User: The target is an ABM domain-containing protein from the Bacteroidota/Chlorobiota group.

Target sequence: MGKVVFSIRYEVLEDKLEDYFDVIRELKNIIDAEELEDYKVYKVHGKKNQFAELYTFASQEAYDNFDDDPDERVDILMSKLSDLLKPGTSEYLTLKEI

Starting antibody Fv, with the heavy (H:) and light (L:) chains each numbered sequentially: VH: QVQLQQPGAELVRPGASVKLSCKASGYFSNFAIINWFKQRPDQGLEWIGRILWGFEATHYNQKFKDKAILTVDRSSSTAYMQLSSLTSEDSAVYYCTRNKELGDPNSALGYWGQGTSVTVSS VL: DVVMTQTPLSLPVSLGDQASISCRSSQTVEEDDGITYLHWYLQKPGQSPKLLIYKVSNRDSGVPDRFSGSGSGTDFTLKISRVEAEDLGVYFCSQSLEDPPTFGGGTKLEIK

Computed backbone of the complex, before any changes:
Amino acid sequence: MGKVVFSIRYEVLEDKLEDYFDVIRELKNIIDAEELEDYKVYKVHGKKNQFAELYTFASQEAYDNFDDDPDERVDILMSKLSDLLKPGTSEYLTLKEI
Amino acid sequence: QVQLQQPGAELVRPGASVKLSCKASGYFSNFAIINWFKQRPDQGLEWIGRILWGFEATHYNQKFKDKAILTVDRSSSTAYMQLSSLTSEDSAVYYCTRNKELGDPNSALGYWGQGTSVTVSS
Amino acid sequence: DVVMTQTPLSLPVSLGDQASISCRSSQTVEEDDGITYLHWYLQKPGQSPKLLIYKVSNRDSGVPDRFSGSGSGTDFTLKISRVEAEDLGVYFCSQSLEDPPTFGGGTKLEIK
Repeated sequence: MGKVVFSIRYEVLEDKLEDYFDVIRELKNIIDAEELEDYKVYKVHGKKNQFAELYTFASQEAYDNFDDDPDERVDILMSKLSDLLKPGTSEYLTLKEI
Repeated sequence: QVQLQQPGAELVRPGASVKLSCKASGYFSNFAIINWFKQRPDQGLEWIGRILWGFEATHYNQKFKDKAILTVDRSSSTAYMQLSSLTSEDSAVYYCTRNKELGDPNSALGYWGQGTSVTVSS
Repeated sequence: DVVMTQTPLSLPVSLGDQASISCRSSQTVEEDDGITYLHWYLQKPGQSPKLLIYKVSNRDSGVPDRFSGSGSGTDFTLKISRVEAEDLGVYFCSQSLEDPPTFGGGTKLEIK
């Protein structure tokens, strides 16, 4: 069974980039879930202020059973993240390894 | 315990806009997906679109892309759908739903609001 | 759009009868991983729809075992082994593999 990747791509408000990097750094330090194999954040090459978060699951079953643990610190960081994004620019895809 | 609370009815005039609310009780995962559906009397359900709770990423039925705008206000734990340029054809019951499986747009619809009946009348 | 066709449109029954509702999709709703994204909902009078069966045959929590789902390809069936008064209402099948997710037109289960 192949891996599953949930990807979310967006544009960050230009005057909020430093805050964005601070939030992502903290998220990388604390985000943890049994079903979640990996969490990576990428800059979109050739696109100003655009980034993608990739959540990797070891299988379709792990993805289907993903139980978001309501860690208060993660929730606060995700809320901050939402305020840093340019409205209307967020897009997501669920990708399956072939 | 996930529950979605919708106001029961809205009476609006043609040409106006209305903003329908869907209040989530308890904690909602950032990966929760809220869908919106339209149901006219004695008809099936018609998908309007969905929004990802934590990122406000939206996907719309092409039929509704110029009619509906989906948003989330995380501070009030409320999803919204704004309907614009209302006509009598927009008179319907509107439901918000949450997917059973988090982060999966292909999931069944495990949780349903009670629906808001919108009546567009002169 | 994937068209979901339900038969019959109305199904009058006596309490205790077995009921069978058919759903046909205009194309396969099975993903490459073998999972079929075909679901069943019940809408009782004056209520919102509620999930009964997901992914063809899995009962949602709290759904009695008198409800069962089956099928493959484009042909699916919901069966109620012994109809009770609380089972009355409109049944919908739905697919969620292809956007837009679509519903059948409904089957009204009613007392003769």

Reply: All structures here are modelled, so every effect on binding is a prediction rather than a measurement.

User: What happens with H:Arg50 to Lys plus H:Leu52 to Phe, both in CDR-H2?

Reply: Predicted affinity decreases. In the starting design, H:Arg50 hydrogen-bonds to the target's Tyr92, and H:Leu52 rests against its Phe6 and Tyr92. The variant cannot be placed on the target with confidence, so its contacts are unknown and neither swap can be singled out.

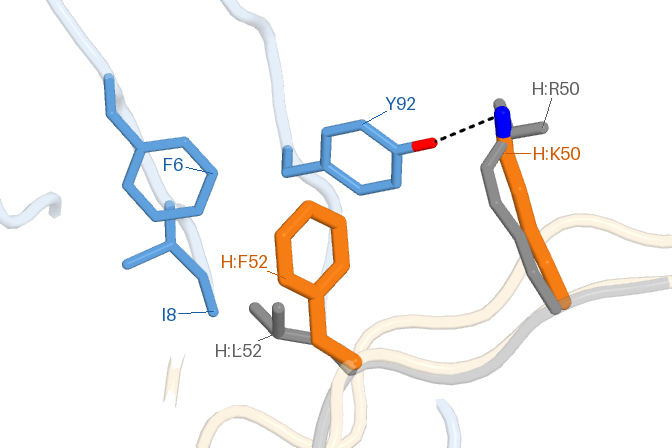
H:Arg50 to Lys and H:Leu52 to Phe near target Phe6, Ile8 and Tyr92, with old side chains gray, new ones orange and target residues blue. Here and below, any dashes link polar atoms that lie close in one sampled model; the text goes by what most predictions agree on, which may be fewer bonds.

User: What about H:Gly103 to Phe, in CDR-H3?

Reply: Predicted affinity increases greatly. Glycine offers only a backbone hydrogen bond to target Tyr63. Phenylalanine gives that up but nestles among Phe6, Tyr55, Phe57, Tyr63 and Phe66, probably filling an aromatic pocket that glycine leaves empty. This becomes the best design so far, and the next swap builds on it.

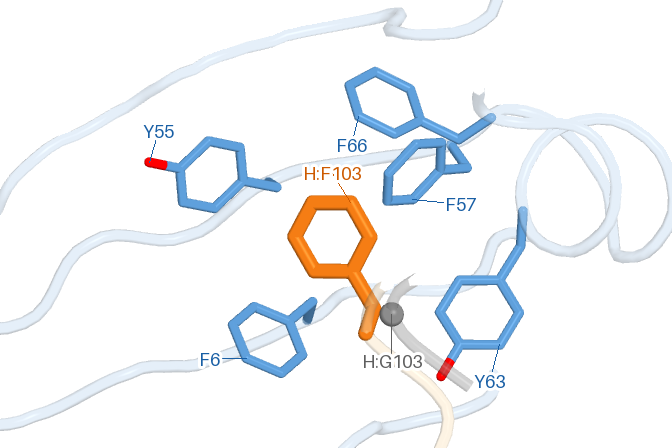
H:Gly103 to Phe with target Phe6, Tyr55, Phe57, Tyr63 and Phe66.

User: And H:Leu52 to Phe by itself?

Reply: That decreases predicted affinity. Leucine now touches just Tyr92, while phenylalanine also reaches Phe6, and H:Glu101 loses contact with Asp64. The added contact brings no benefit, perhaps because the ring fits this spot poorly. Leucine stays.

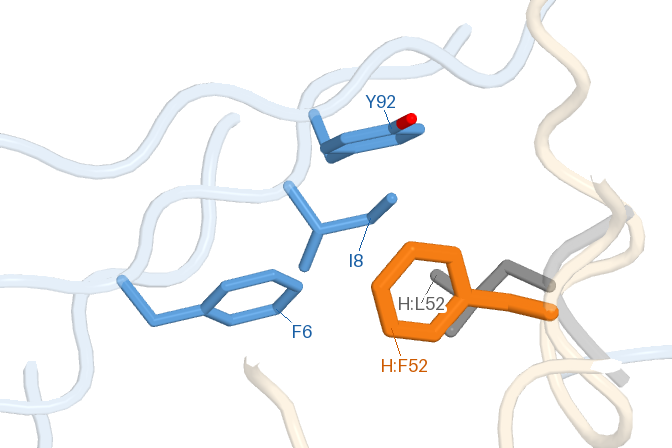
H:Leu52 to Phe beside target Phe6, Ile8 and Tyr92.

User: How does H:Phe103 to Ile fare?

Reply: Predicted affinity is essentially unchanged. Isoleucine misses Tyr55 but touches the other aromatic residues and restores the backbone hydrogen bond to Tyr63. The pocket seems to need hydrophobic bulk more than a ring. The best design so far keeps phenylalanine.

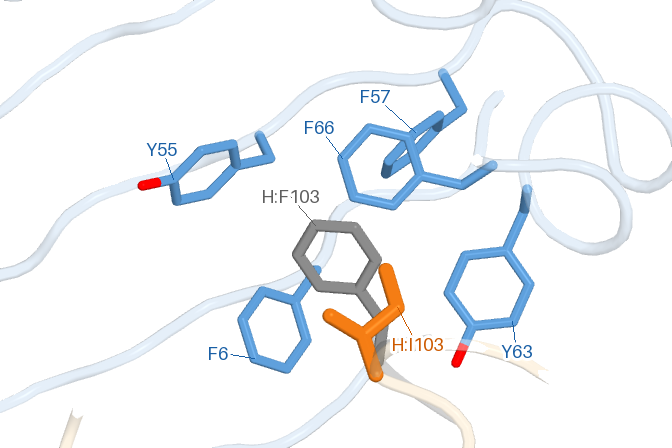
H:Phe103 to Ile among target Phe6, Tyr55, Phe57, Tyr63 and Phe66.

User: What does H:Phe55 to Gly do in CDR-H2?

Reply: Predicted affinity decreases sharply. Phenylalanine lies against target Ile8, Tyr10, Leu81 and Leu85, and its backbone hydrogen-bonds to Ser90. With glycine, no reliable binding arrangement emerges. Losing a hydrophobic anchor is the likely cause, so H:Phe55 remains.

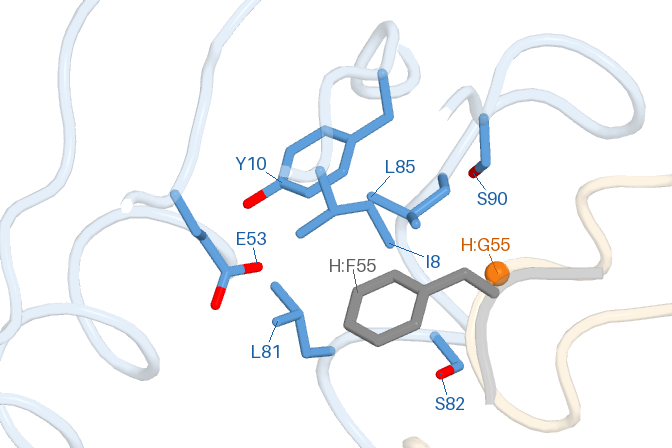
H:Phe55 to Gly with target Ile8, Tyr10, Glu53, Leu81, Ser82, Leu85 and Ser90.

User: Back in CDR-H3, what about H:Leu102 to Ser?

Reply: There is a decrease in predicted affinity. Leucine covers Phe66 and Asp68 in a target loop, whereas serine hydrogen-bonds to Asp67, and neighboring H:Phe103 loses Phe57. The new bond apparently cannot repay the lost packing. Leucine is kept.

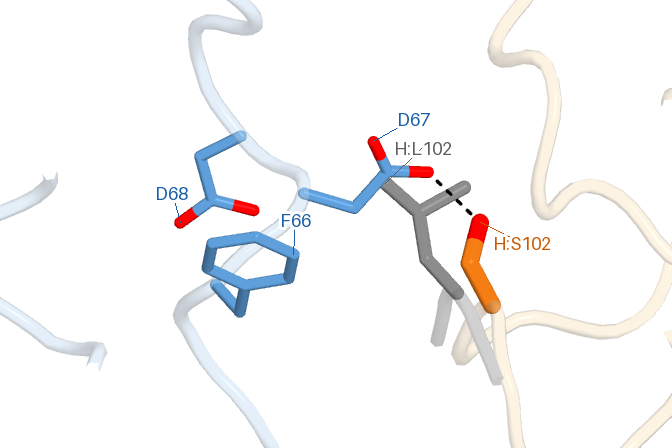
H:Leu102 to Ser beside target Phe66, Asp67 and Asp68.

User: Suppose H:Leu52 to Ile comes with L:Ile35 to Tyr, in CDR-L1?

Reply: The pair greatly decreases predicted affinity. H:Ile52 adds Phe6 to the existing Tyr92 contact, and L:Tyr35 meets Gln60 as isoleucine does. Elsewhere, H:Leu102 comes away from Phe66. These modest shifts do not explain so large a loss or show which swap causes it. Neither is kept.

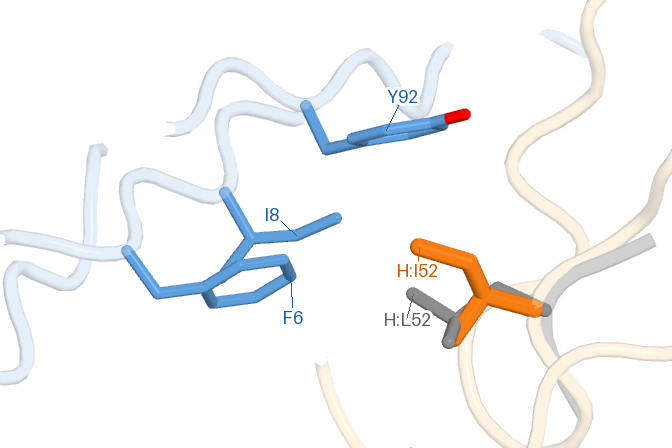
H:Leu52 to Ile with target Phe6, Ile8 and Tyr92.

User: What comes of H:Ala57 to Glu, in CDR-H2?

Reply: Predicted affinity decreases by a wide margin. Alanine sits against target Ser90 and Tyr92, and glutamate also touches Glu91. Bringing two negative side chains together may be the cost, as may crowding. Alanine stays.

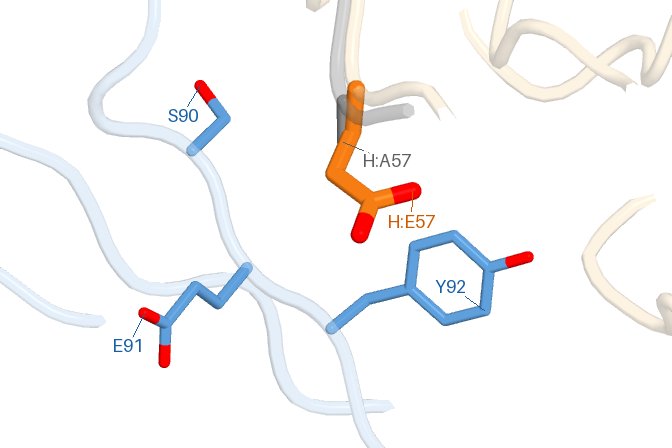
H:Ala57 to Glu beside target Ser90, Glu91 and Tyr92.

User: And H:Phe55 to Ile together with H:Glu101 to Lys, in CDR-H3?

Reply: A large decrease in predicted affinity follows. H:Ile55 keeps Ile8 and Leu85 but loses Tyr10 and Leu81. H:Lys101 still touches Asp64 and adds hydrogen bonds to the backbone of Asp64 and Phe66, while H:Leu102 loses Phe66 and H:Phe103 loses Tyr63. Either swap could be responsible, and both are dropped.

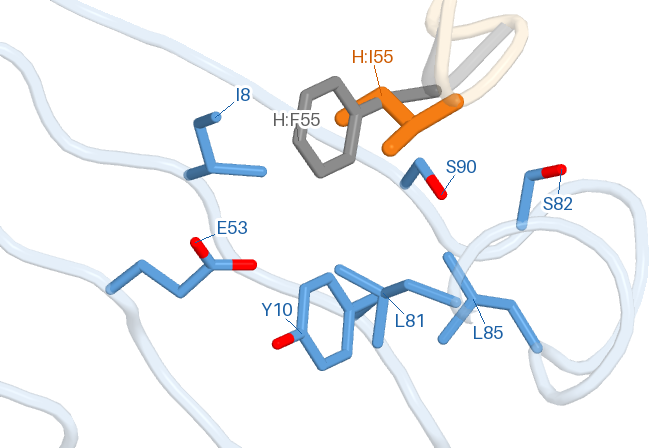
H:Phe55 to Ile with target Ile8, Tyr10, Glu53, Leu81, Ser82, Leu85 and Ser90.

User: How about H:Glu101 to Tyr?

Reply: Predicted affinity increases. Both side chains lie against Asp64 on a target helix, but tyrosine does so without a negative charge, which plausibly relieves repulsion. L:Tyr37 also gains a hydrogen bond to Lys96, though H:Leu102 loses Asp68. The best design so far now carries H:Tyr101 and H:Phe103.

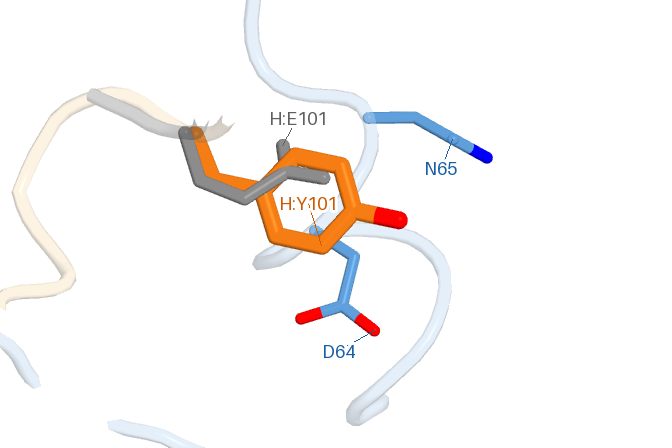
H:Glu101 to Tyr near target Asp64 and Asn65.

User: With that tyrosine present, what does H:Phe103 to Ile do?

Reply: Once more, predicted affinity holds about level. Isoleucine again trades the Tyr55 contact for a backbone hydrogen bond to Tyr63, supporting the idea that either hydrophobic side chain suits the pocket. Phenylalanine is retained.

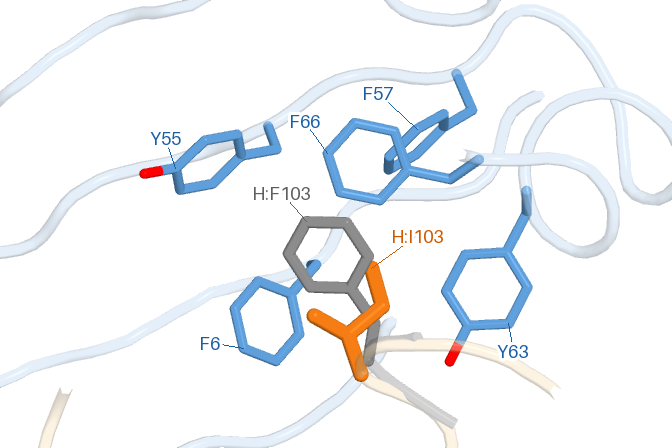
H:Phe103 to Ile with target Phe6, Tyr55, Phe57, Tyr63 and Phe66.

User: What about H:Leu52 to Ile alone?

Reply: Predicted affinity decreases steeply. Both residues touch Tyr92, so the contacts offer no explanation. Isoleucine branches closer to the backbone, and since phenylalanine also fares worse, this position may depend on leucine's particular shape. Leucine stays.

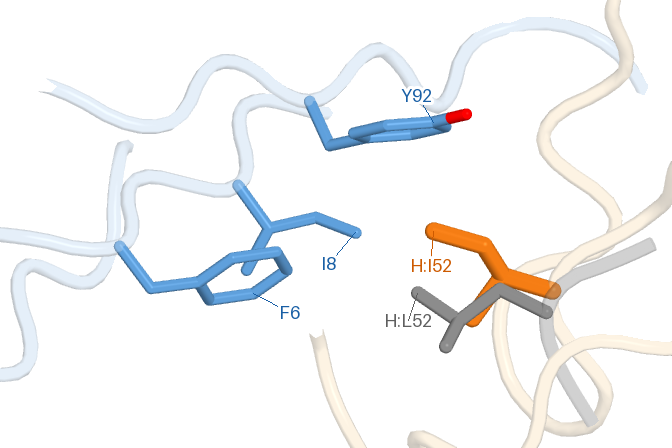
H:Leu52 to Ile near target Phe6, Ile8 and Tyr92.

User: What happens with H:Asp104 to Gly, in CDR-H3?

Reply: This swap decreases predicted affinity. Aspartate leans on Tyr63, despite sitting near the like-charged Asp64. Glycine removes that charge but only grazes Tyr63, while H:Leu102 loses Phe66 and H:Phe103 loses Tyr55. Aspartate may help hold the loop in shape, and it is kept.

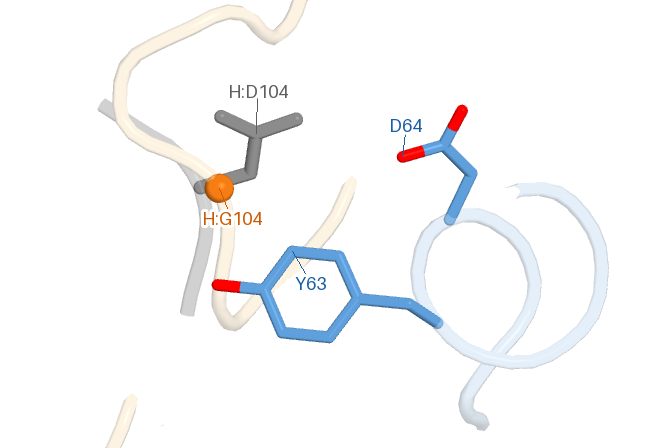
H:Asp104 to Gly beside target Tyr63 and Asp64.

User: And H:Phe103 to Leu combined with H:Asp104 to Val?

Reply: Together they decrease predicted affinity. H:Leu103 keeps Phe6, Tyr55 and Phe66, loses Phe57 and meets Tyr63 through a backbone hydrogen bond. H:Val104 touches Tyr63 and Asp64 without a charge. Hydrogen bonds from H:Tyr27 and H:Ser29 to Asp68 disappear, as does that from L:Tyr37 to Lys96. The swaps' effects cannot be separated, and neither carries forward.

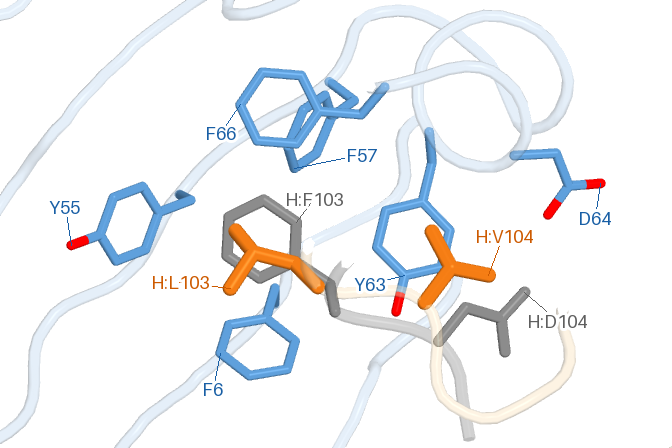
H:Phe103 to Leu and H:Asp104 to Val with target Phe6, Tyr55, Phe57, Tyr63, Asp64 and Phe66.

User: How does H:Phe31 to Met, in CDR-H1, fare with H:Phe55 to Leu?

Reply: Predicted affinity decreases considerably. H:Met31 keeps Phe66 and Met78 but loses Tyr55 and Asp68. H:Leu55 retains the ring's partners and adds Ser82, while H:Phe103 loses Phe57. Flat rings may fill these sites better, though the pair cannot show which matters more. Both phenylalanines stay.

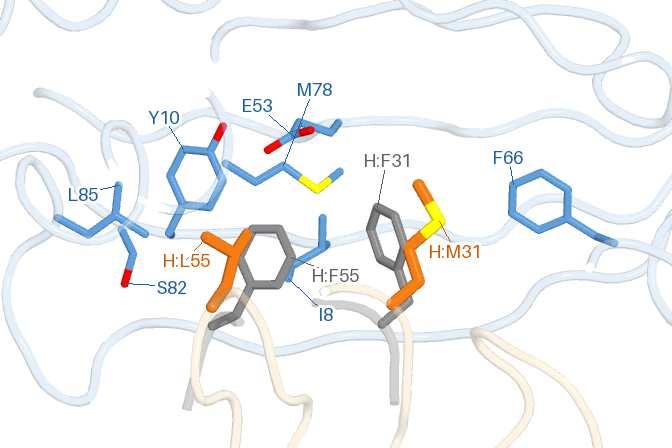
H:Phe31 to Met and H:Phe55 to Leu with target Ile8, Tyr10, Glu53, Phe66, Met78, Ser82 and Leu85.

User: What about H:Phe28 to Ile in CDR-H1, plus H:Gly54 to Leu in CDR-H2?

Reply: The result is an increase in predicted affinity. Position H:28 makes no lasting target contact with either side chain. H:Leu54 replaces glycine's backbone hydrogen bond to Ser82 with packing against Met78 and Ser82. Covering that helix surface could explain the gain, but neither swap is tested alone. Both join the best design so far.

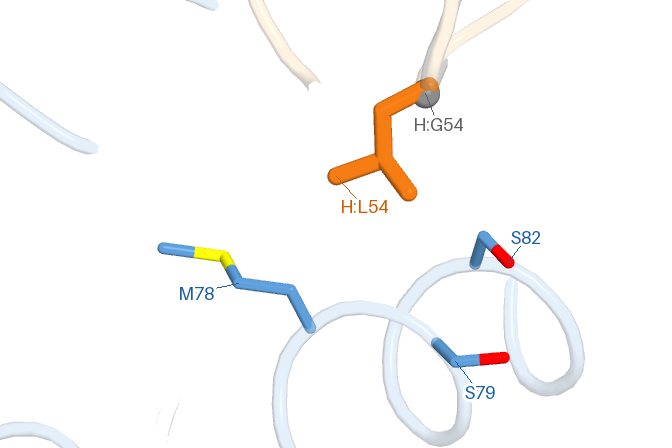
H:Gly54 to Leu beside target Met78, Ser79 and Ser82.

User: What does H:Asn30 to Ile do in CDR-H1?

Reply: Predicted affinity decreases. Asparagine hydrogen-bonds to target Asp75, while isoleucine rests on Met78 instead. A polar partner for the aspartate seems worth more than extra hydrophobic contact here, so asparagine remains.

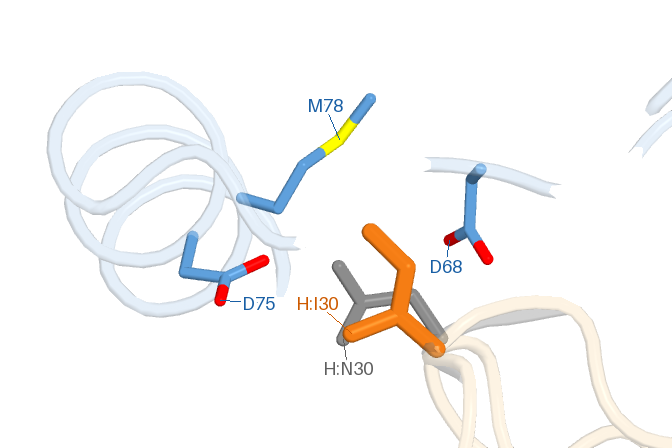
H:Asn30 to Ile with target Asp68, Asp75 and Met78.

User: And H:Arg50 to Asn?

Reply: Predicted affinity hardly moves. Arginine only brushes Tyr92 in this design, and asparagine does the same, suggesting that the position now contributes little. Arginine is kept.

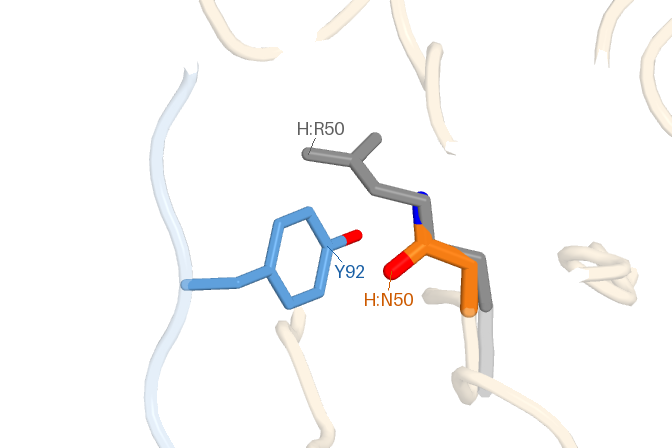
H:Arg50 to Asn near target Tyr92.

User: Which design is best overall?

Reply: It combines H:Phe28 to Ile, H:Gly54 to Leu, H:Glu101 to Tyr and H:Gly103 to Phe. Predicted affinity increases greatly over the start, and the interface is modelled with confidence.

Final sequence: VH: QVQLQQPGAELVRPGASVKLSCKASGYISNFAIINWFKQRPDQGLEWIGRILWLFEATHYNQKFKDKAILTVDRSSSTAYMQLSSLTSEDSAVYYCTRNKYLFDPNSALGYWGQGTSVTVSS VL: DVVMTQTPLSLPVSLGDQASISCRSSQTVEEDDGITYLHWYLQKPGQSPKLLIYKVSNRDSGVPDRFSGSGSGTDFTLKISRVEAEDLGVYFCSQSLEDPPTFGGGTKLEIK

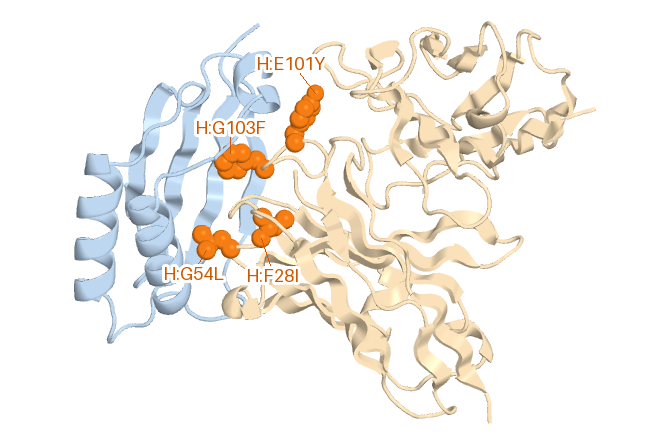
The whole final complex, with the target pale blue, the binder pale orange and side chains that differ from the start as orange spheres.

User: What does this target want from a binder?

Reply: The predictions favor hydrophobic anchors at two sites. Phenylalanine or isoleucine at H:103 fills the pocket around target Phe6, Phe57, Tyr63 and Phe66, and phenylalanine at H:55 covers Ile8, Tyr10, Leu81 and Leu85. Leucine is preferred at H:52 against Tyr92 and at H:102 against Phe66. H:Phe31 on Tyr55 and Phe66, and H:Leu54 on Met78, also look useful, though their evidence comes from paired swaps.

Around these anchors, the predictions favor tyrosine over glutamate at H:101 beside Asp64, a small alanine at H:57 and a hydrogen-bonding asparagine at H:30 for Asp75. The light chain adds modelled salt bridges, from L:Glu31 and L:Asp33 to Lys96 and from L:Lys55 to Asp64.

They argue against stripping the anchors, reshaping H:Leu52 or placing glutamate beside Glu91. Removing a like charge is not automatically helpful, however, since aspartate outperforms glycine at H:104 even with Asp64 close by.